Mutating an antibody against dihydrofolate reductase

The target is dihydrofolate reductase: MNLIVAVDKNWGIGKNNKLLASIPSDMKFFRETTTGKVIVMGRKTLESFPGGQPLKNRVNIVLTRDKKYTVKGAEVFHSAEDVLEALKQYATEDIYVIGGESVYRQFLPHCSLAHVTKIDHAYEADTYFPNLDEMPDWELTGISEEQTCFNLEFVFARYERKGQ

The starting antibody Fv, numbered sequentially along each chain, is: VH: QVQLQQPGAEVVKPGASVRLSCKASGYSFTSNIFNWVKQRPGQGLEWIGNIYLVNGGTNHNEKFKSKATLTADTSSSTAYMQLSSLTSDDSAVYYCARPAGPYPIFEYWGQGTTLTVSS VL: DVQMTQSPASLSVSVGETVTITCRASENIGDDLAWYQQKQGKSPQLLVYAADRLLAGVPSRFSGSGSGTQYSLKINSLQSEDFGSYYCQHDDNGFTTFGSGTKLEIK

The two are predicted to dock like this:
Amino acid sequence: MNLIVAVDKNWGIGKNNKLLASIPSDMKFFRETTTGKVIVMGRKTLESFPGGQPLKNRVNIVLTRDKKYTVKGAEVFHSAEDVLEALKQYATEDIYVIGGESVYRQFLPHCSLAHVTKIDHAYEADTYFPNLDEMPDWELTGISEEQTCFNLEFVFARYERKGQ
Amino acid sequence: QVQLQQPGAEVVKPGASVRLSCKASGYSFTSNIFNWVKQRPGQGLEWIGNIYLVNGGTNHNEKFKSKATLTADTSSSTAYMQLSSLTSDDSAVYYCARPAGPYPIFEYWGQGTTLTVSS
Amino acid sequence: DVQMTQSPASLSVSVGETVTITCRASENIGDDLAWYQQKQGKSPQLLVYAADRLLAGVPSRFSGSGSGTQYSLKINSLQSEDFGSYYCQHDDNGFTTFGSGTKLEIK
């Protein structure tokens, strides 16, 4: 399955339960990449969407420990094992892990492709994504031209797991 | 819940400058962008510009580049807009607004500051 | 830059009628279009995002549609609380454009 994540220079993704970066062209990349697909997320990620509601035109899967949590239009699960069982009905190339940190860490072993937005800035962070450049089983296989928004420079990078 | 606090009114003289503020409170998982919108009496919405709170980066509507200076204080989650060389055309309501989730849409709005430029 | 042309500029209608407001973009904008309602003396309120997604709590008599360069907001069986101004909105990489607005008045 796939993942999609935005990281700073130090592979930081958040601080104090907030995302480090939220830029319009990265938002658009996310929406276009996941349309018609399956997205796997934590509860806080879904609650950040407009009105705290699932995104249209894709399957929304939520992993949360809160057994009372429900939301119309999403499938809610309470263990990674239950999510993986439910995902068997979908093609692996159509599944996208979209965060947050706990969801990334639990599902990274099952991912073979990563869309990484690499932001050319070092933020103060307390939440990180594993540095794929330091992982021998991951390989950078594609990189976009430099992008700019708010005088912030970034690239869209593609990583693939070797032998997967 | 995200809330945006703006002063209700400002009265200033022609030729002066004014600094408007917009303070965010509450939880926001994904948004560090403050947008500013102008509305003259009986007129439509005009986007002025925005600021990315984290690095101070800005975008402006070309019409407002020389009129509006956008700044921010990250520690207080406050955005500022300074309007310079004020004229009667600057008399308007000024809103701040913030996007939500993976859409650059304005889910959260301040109540607006009514600016009156009067001699 | 993307130009947004909104029509009509104003509309005088009666309660119970069906209203359609349109936005035309100068280029393909996909689903990156939103609709706002503004009542007299109030801040704008988001109604529709992603062209056709109704925000939770907005009455089902509102609907958005369109793709490419043509977008519509439809209000079925208009109610007295629906009078006010309506704006479409598009964002292009951090640059927001509003339509010129449609004032919906009671006939």

Every structure here, and every gain, loss or lack of change, is a computational estimate rather than a measurement.

1. Q: What happens with heavy-chain N50->D in CDR-H2 and P102->D in CDR-H3? A: The variant is far less likely to bind, by the model, and no reliable pose emerges. In the starting design, heavy-chain N50 rests against target F150, while P102 nestles among target F30, R31, F49 and L55. Both mutations bring negative charge to largely nonpolar surfaces, where shedding water is probably costly, though either could be responsible. The starting design remains the template.

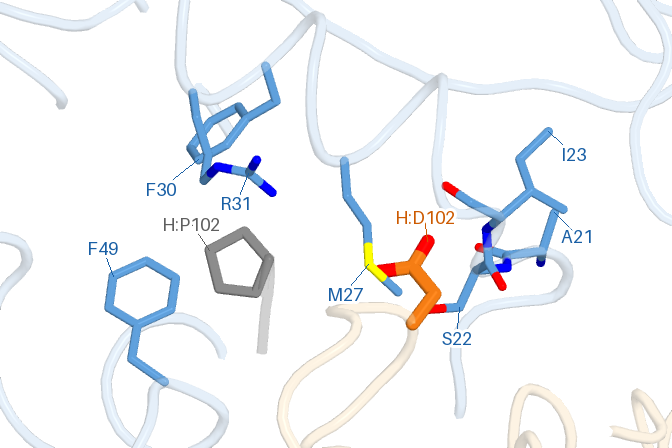
Heavy-chain P102->D is overlaid on the earlier pose near target M27, F30, R31 and F49, with the old side chain gray, the new one orange and target residues blue. In every panel, a dashed line is a polar contact in that particular model; only those that persist from model to model count as bonds in the text.

2. Q: How does heavy-chain N59->W fare alongside light-chain D31->Q? A: The modelled interaction gets much weaker, and the antibody cannot be placed with confidence. Heavy-chain N59, in CDR-H2, lies against target F150, where tryptophan may be too bulky. Light-chain D31, in CDR-L1, has no lasting contact, but removing its charge could matter near a basic stretch of the target. Neither mutation is kept.

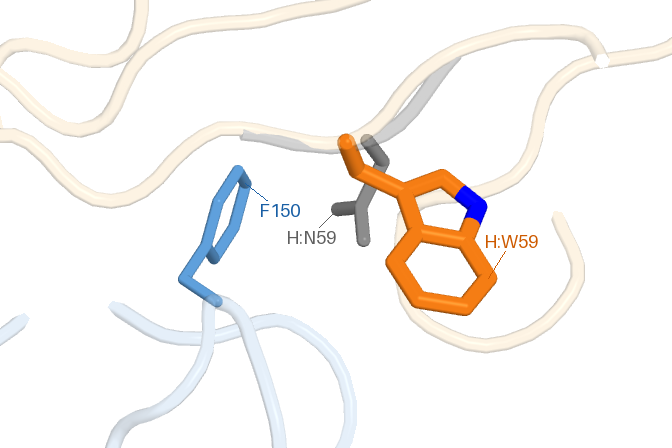
Heavy-chain N59->W is overlaid on the earlier pose beside target F150.

3. Q: What comes of heavy-chain P102->Y with light-chain L55->Y in CDR-L2? A: By the model, this variant is more likely to bind. Heavy-chain Y102 keeps proline's packing with target F30 and F49 and its backbone hydrogen bond to R31. It gives up packing on target R31 and L55 but reaches T45, and neighbouring heavy-chain Y103 takes over the L55 contact. Light-chain Y55 covers target G51 as well as P50, which leucine already touched. Broad rings plausibly suit both surfaces, although their contributions cannot be separated. This variant becomes the template.

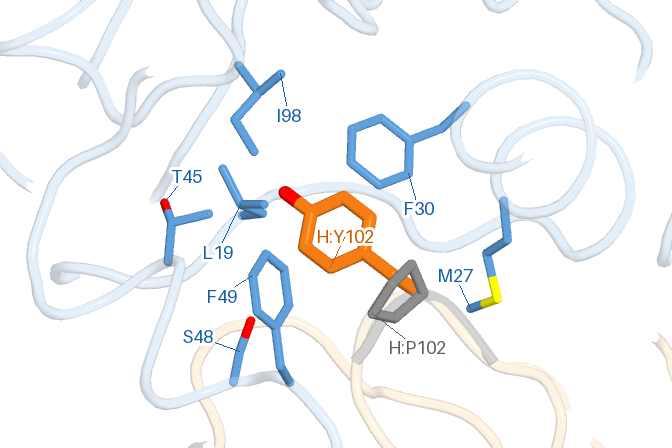
Heavy-chain P102->Y is shown among target L19, M27, F30, T45 and F49.

4. Q: What does heavy-chain P99->F do in CDR-H3? A: The modelled interaction gets stronger. Proline makes no steady contact, and phenylalanine only grazes target P24. Meanwhile, heavy-chain A100 leaves target P50, heavy-chain G101 loses its backbone hydrogen bond to target S48, and heavy-chain Y102 leaves target T45. These contacts do not explain the gain, which might come from a change in loop shape. F99 joins the template.

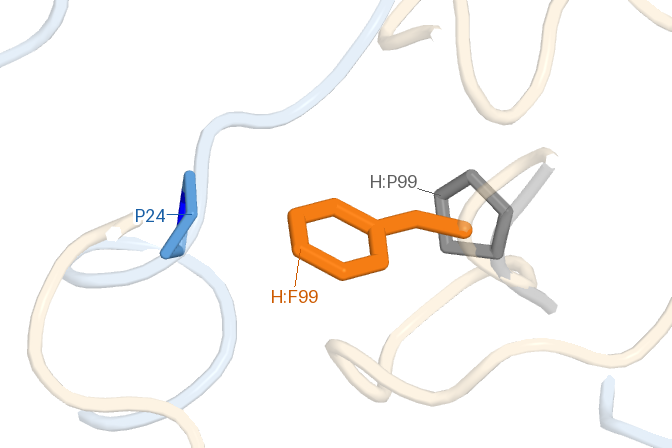
Heavy-chain P99->F is shown next to target P24.

5. Q: What is the effect of light-chain D32->R in CDR-L1? A: Binding becomes far less likely, by the model, which finds no dependable pose. The template's aspartate forms salt bridges with K28 and R31 on a target helix. Arginine cannot replace those bridges and would presumably be repelled by the same residues. Because this mutation stands alone, the loss can be assigned to this position. The template keeps D32.

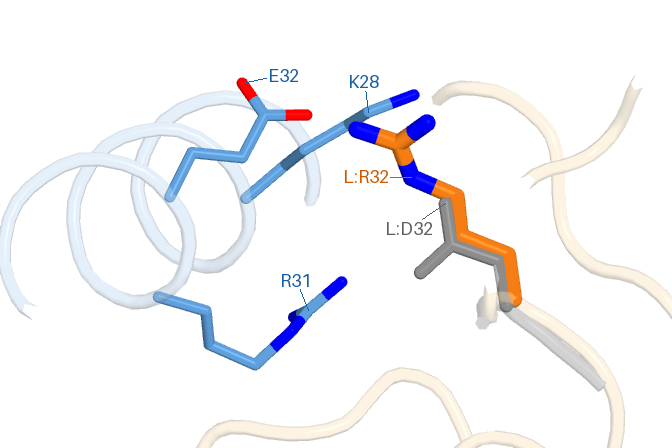
Light-chain D32->R is overlaid on the earlier pose near target K28, R31 and E32.

6. Q: How does the antibody respond to heavy-chain S28->T in CDR-H1 and light-chain R53->Y in CDR-L2? A: A stronger modelled interaction results. Light-chain Y53 retains arginine's hydrogen bond to the backbone of target P54 and its packing on K56, and adds packing on target Q53 and P54. Heavy-chain T28 just brushes target K18, where serine had no steady contact. Elsewhere, light-chain D31 pairs with target K56 and heavy-chain F99 and P104 settle on target P24, while light-chain N93 leaves target T148 and C149. A neutral ring probably suits the lysine-bearing loop better than a positive charge, but threonine may contribute too. Both mutations enter the template.

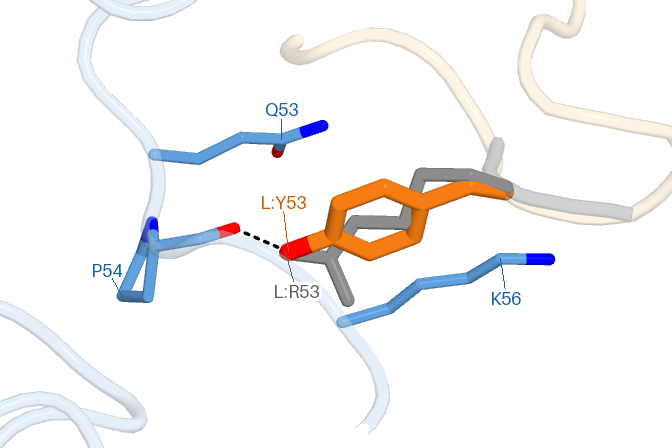
Light-chain R53->Y is shown with target Q53, P54 and K56.

7. Q: What follows from heavy-chain A100->G in CDR-H3? A: The modelled interaction is essentially unchanged. Alanine rests on target P50 in the current template, whereas glycine only skims target M27. Heavy-chain I33 picks up target P24 as F99 lets go of it. The alanine methyl group seems dispensable, perhaps because several other antibody residues cover target P50. The template stays as it is.

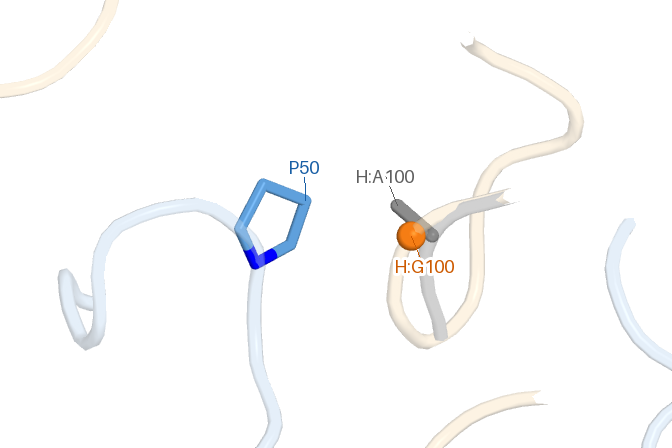
Heavy-chain A100->G is shown beside target P50.

8. Q: Where do heavy-chain Y103->V in CDR-H3 and light-chain Y55->F lead? A: The variant is less likely to bind, by the model. Heavy-chain Y103 spans target R31, P50 and L55, but the shorter valine reaches only P50. Light-chain F55 preserves the packing on target P50 and G51. The salt bridge from light-chain D32 to target K28 also disappears. Lost coverage at heavy-chain 103 is the more visible explanation, though the missing hydroxyl at light-chain 55 may count as well. Both tyrosines stay.

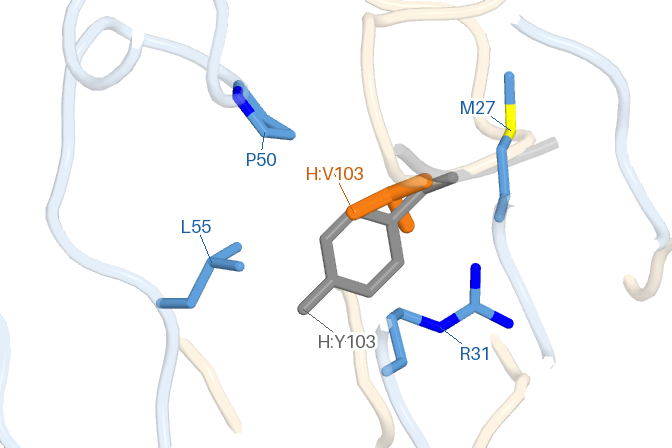
Heavy-chain Y103->V is shown with target M27, R31, P50 and L55.

9. Q: What happens when heavy-chain F29->Y in CDR-H1 accompanies heavy-chain N50->R? A: The modelled interaction weakens. Heavy-chain F29 lies against target N17, K44, E47 and S48. Tyrosine keeps N17 but otherwise shifts to target K15, K18 and L19. Heavy-chain R50 still meets target F150, with no salt bridge to reward its charge, and heavy-chain F99 and P104 lose target P24. Either mutation may have nudged the antibody into a poorer fit, and neither is carried forward.

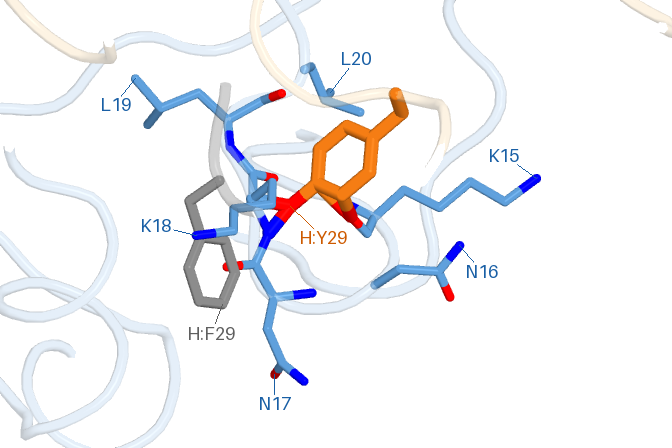
Heavy-chain F29->Y is shown by target K15 through L20, with the old antibody overlaid on the new pose.

10. Q: What results from heavy-chain A100->I together with light-chain Y55->Q? A: By the model, binding is less likely. Isoleucine loses alanine's contact with target P50 and finds no steady replacement. Glutamine only skims target P50, G51 and Q53, where tyrosine lay firmly over P50 and G51. Farther off, heavy-chain F29 loses target N17, K44 and S48. Since glycine also gives up the P50 contact without penalty, the likelier causes are isoleucine's branched bulk or the missing light-chain ring. The template is retained.

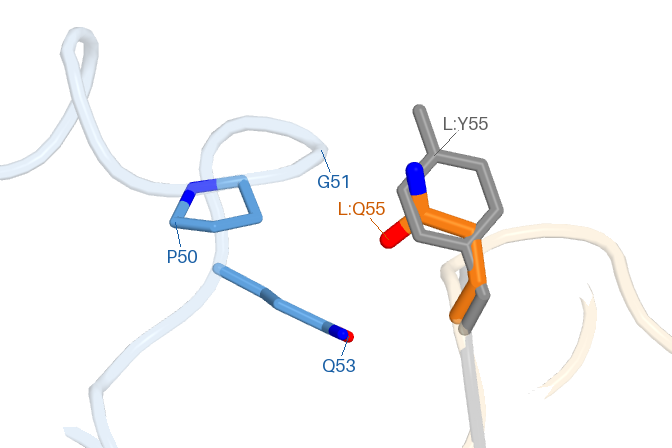
Light-chain Y55->Q is shown with target P50, G51 and Q53.

11. Q: What does heavy-chain I33->T do in CDR-H1? A: The variant is about as likely to bind as the template, by the model. Threonine sits against target F150 as isoleucine does. Heavy-chain N50 loses F150, while heavy-chain Y52 gains packing and a hydrogen bond at target S22. A smaller, more polar branched residue appears adequate here, but the template keeps I33.

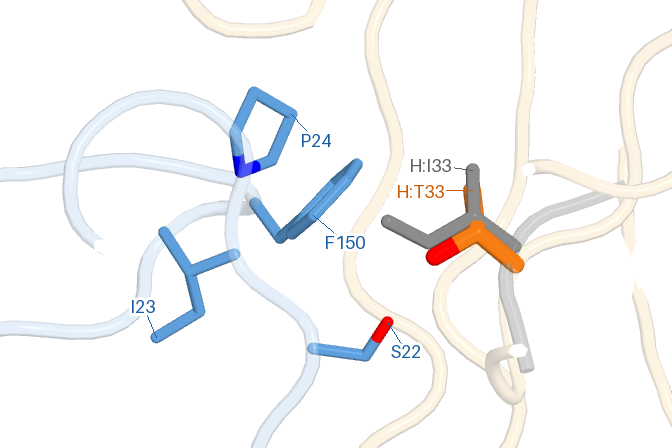
Heavy-chain I33->T is shown near target S22, I23, P24 and F150.

12. Q: How do heavy-chain S31->L in CDR-H1 and E107->Y in CDR-H3 perform? A: Together they make the modelled interaction much weaker. Heavy-chain S31 touches target S22, whereas leucine has no stable partner. Heavy-chain E107 packs against target P50 and hydrogen-bonds to the backbone of G51, but tyrosine merely rests on G51. The bridge from light-chain D31 to target K56 goes too. Crowding at 31 and loss of a polar anchor at 107 are both plausible causes. Both mutations are dropped.

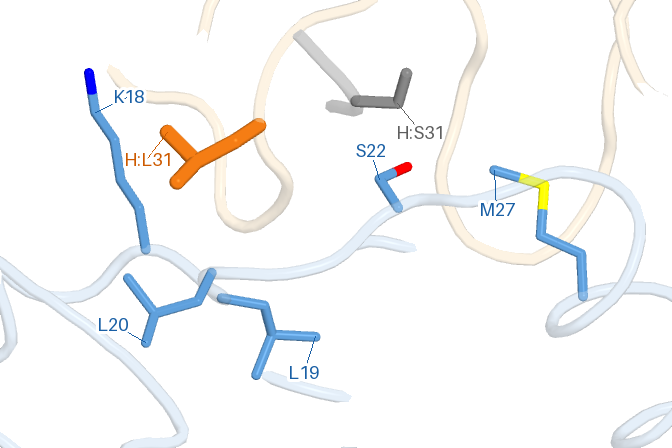
Heavy-chain S31->L is shown near target K18, L19, L20, S22 and M27.

13. Q: What comes of pairing heavy-chain Y27->Q in CDR-H1 with G101->W in CDR-H3? A: The strength of the modelled interaction holds about level. Heavy-chain Y27 packs against and hydrogen-bonds to target N17, while glutamine only brushes K18. Tryptophan, in contrast, presses on target L19 and S22, where glycine made only glancing contact. A gain may be offsetting a loss, or both effects may be small. The template does not change.

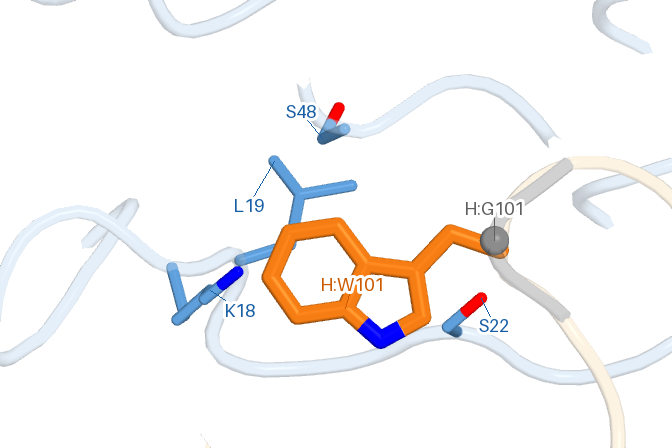
Heavy-chain G101->W is shown with target K18, L19, S22 and S48.

14. Q: What is the effect of heavy-chain Y102->T plus light-chain Y53->T? A: The modelled interaction gets weaker. Heavy-chain T102 keeps target F30, F49 and the backbone hydrogen bond to R31, but misses L19, which tyrosine reaches in the current template. Light-chain T53 holds only target K56, losing Q53 and P54 along with the hydrogen bond. Threonine seems too short to cover these surfaces, though the share of each mutation is unknown. The tyrosines remain in the template.

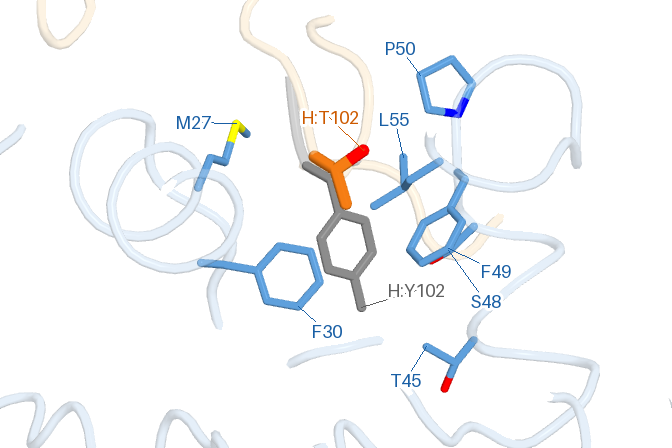
Heavy-chain Y102->T is shown among target M27, F30, T45, F49 and L55.

15. Q: How does heavy-chain Y52->F in CDR-H2 fare with heavy-chain Y103->V? A: This pair is less likely to bind, by the model. Heavy-chain Y52 hydrogen-bonds to target Y123 and the backbone of L20, and packs against Y123 and F150. Phenylalanine, lacking the hydroxyl, loses those bonds and rests on target I23 and F150. Heavy-chain V103 again reaches only target P50. Its presence in variant 8 as well casts suspicion on valine, so the cost of removing the hydroxyl is uncertain. Neither mutation is adopted.

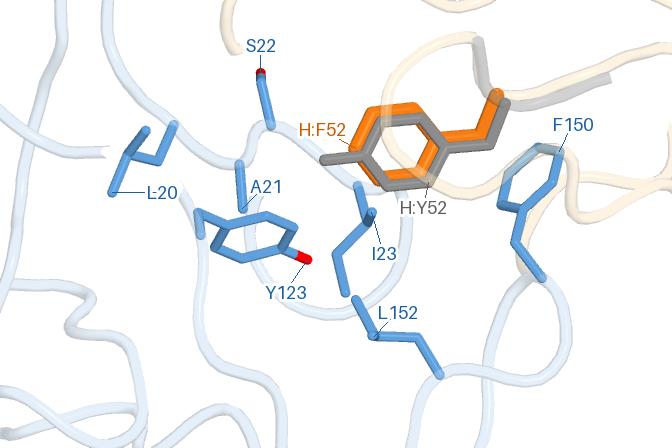
Heavy-chain Y52->F is shown near target L20, I23, Y123 and F150.

16. Q: What happens with heavy-chain I51->L in CDR-H2 and light-chain Y53->K? A: The chance of binding falls sharply, by the model. Light-chain K53 touches only target K56, placing like charges together, and loses tyrosine's packing on target Q53 and P54 and its hydrogen bond. Charge alone may not explain this, since the original arginine was also positive, but arginine did make that hydrogen bond. Heavy-chain L51 loses only a faint contact with target F150, yet neighbouring Y52 loses its bond to target Y123, so this mutation may matter too. The template stands.

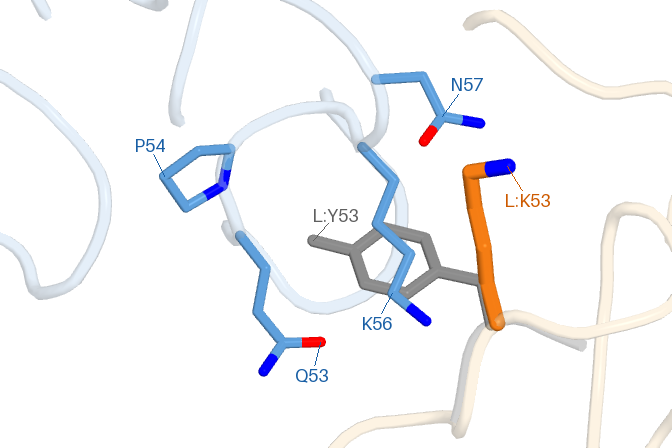
Light-chain Y53->K is shown with target Q53, P54, K56 and N57.

17. Q: What does heavy-chain S31->G do? A: The modelled interaction stays much the same. Serine's contact with target S22 gives way to light touches on L20 and S22. Heavy-chain F29 loses target N17 and K44, while heavy-chain V54 gains target H121. The serine side chain appears to add little, and together with variant 12 this suggests that small residues suit the position. The template keeps S31.

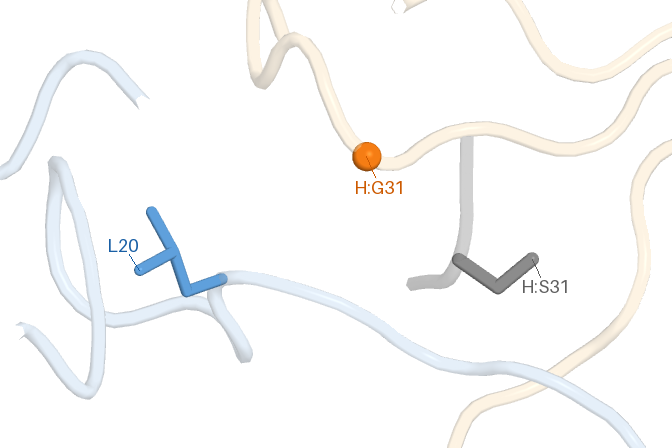
Heavy-chain S31->G is shown near target L20, with the old antibody overlaid on the new pose.

The best design overall is variant 6, which carries heavy-chain S28->T, P99->F and P102->Y with light-chain R53->Y and L55->Y. By the model, it is far more likely to bind than the starting design, and its interface is predicted with confidence.

Its sequence is: VH: QVQLQQPGAEVVKPGASVRLSCKASGYTFTSNIFNWVKQRPGQGLEWIGNIYLVNGGTNHNEKFKSKATLTADTSSSTAYMQLSSLTSDDSAVYYCARFAGYYPIFEYWGQGTTLTVSS VL: DVQMTQSPASLSVSVGETVTITCRASENIGDDLAWYQQKQGKSPQLLVYAADYLYAGVPSRFSGSGSGTQYSLKINSLQSEDFGSYYCQHDDNGFTTFGSGTKLEIK

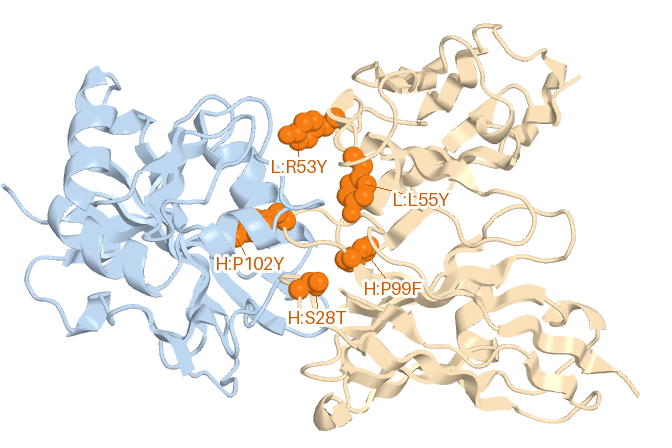
The final complex is shown with the target pale blue, the antibody pale orange and the side chains that differ from the start as orange spheres.

For this target, the predictions favor aromatic coverage of the nonpolar surface, with acidic residues facing the basic side chains around it. Heavy-chain Y102 fits against target L19, F30 and F49, and heavy-chain Y103 spans target R31, P50 and L55. Light-chain Y53 and Y55 cover the target loop from P50 to K56. Support for these tyrosines comes from paired mutations, while heavy-chain F99, near target P24, helps on its own for reasons the contacts leave unclear.

The clearest charge preference is for light-chain D32 opposite target K28 and R31, and light-chain D31 and D52 similarly meet target K56. The predictions also favor keeping heavy-chain E107 and Y52 for their hydrogen bonds, heavy-chain F29 against target K44 and S48, and compact, neutral residues at heavy-chain 33, 50 and 59 around target F150. Heavy-chain 31 and 100 tolerate glycine.

Above all, the predictions argue against a positive charge at light-chain 32. With less certainty, they disfavor lysine at light-chain 53, charge at heavy-chain 50 or 102, added bulk at heavy-chain 31, 59 or 100, and trading the central tyrosines for smaller side chains.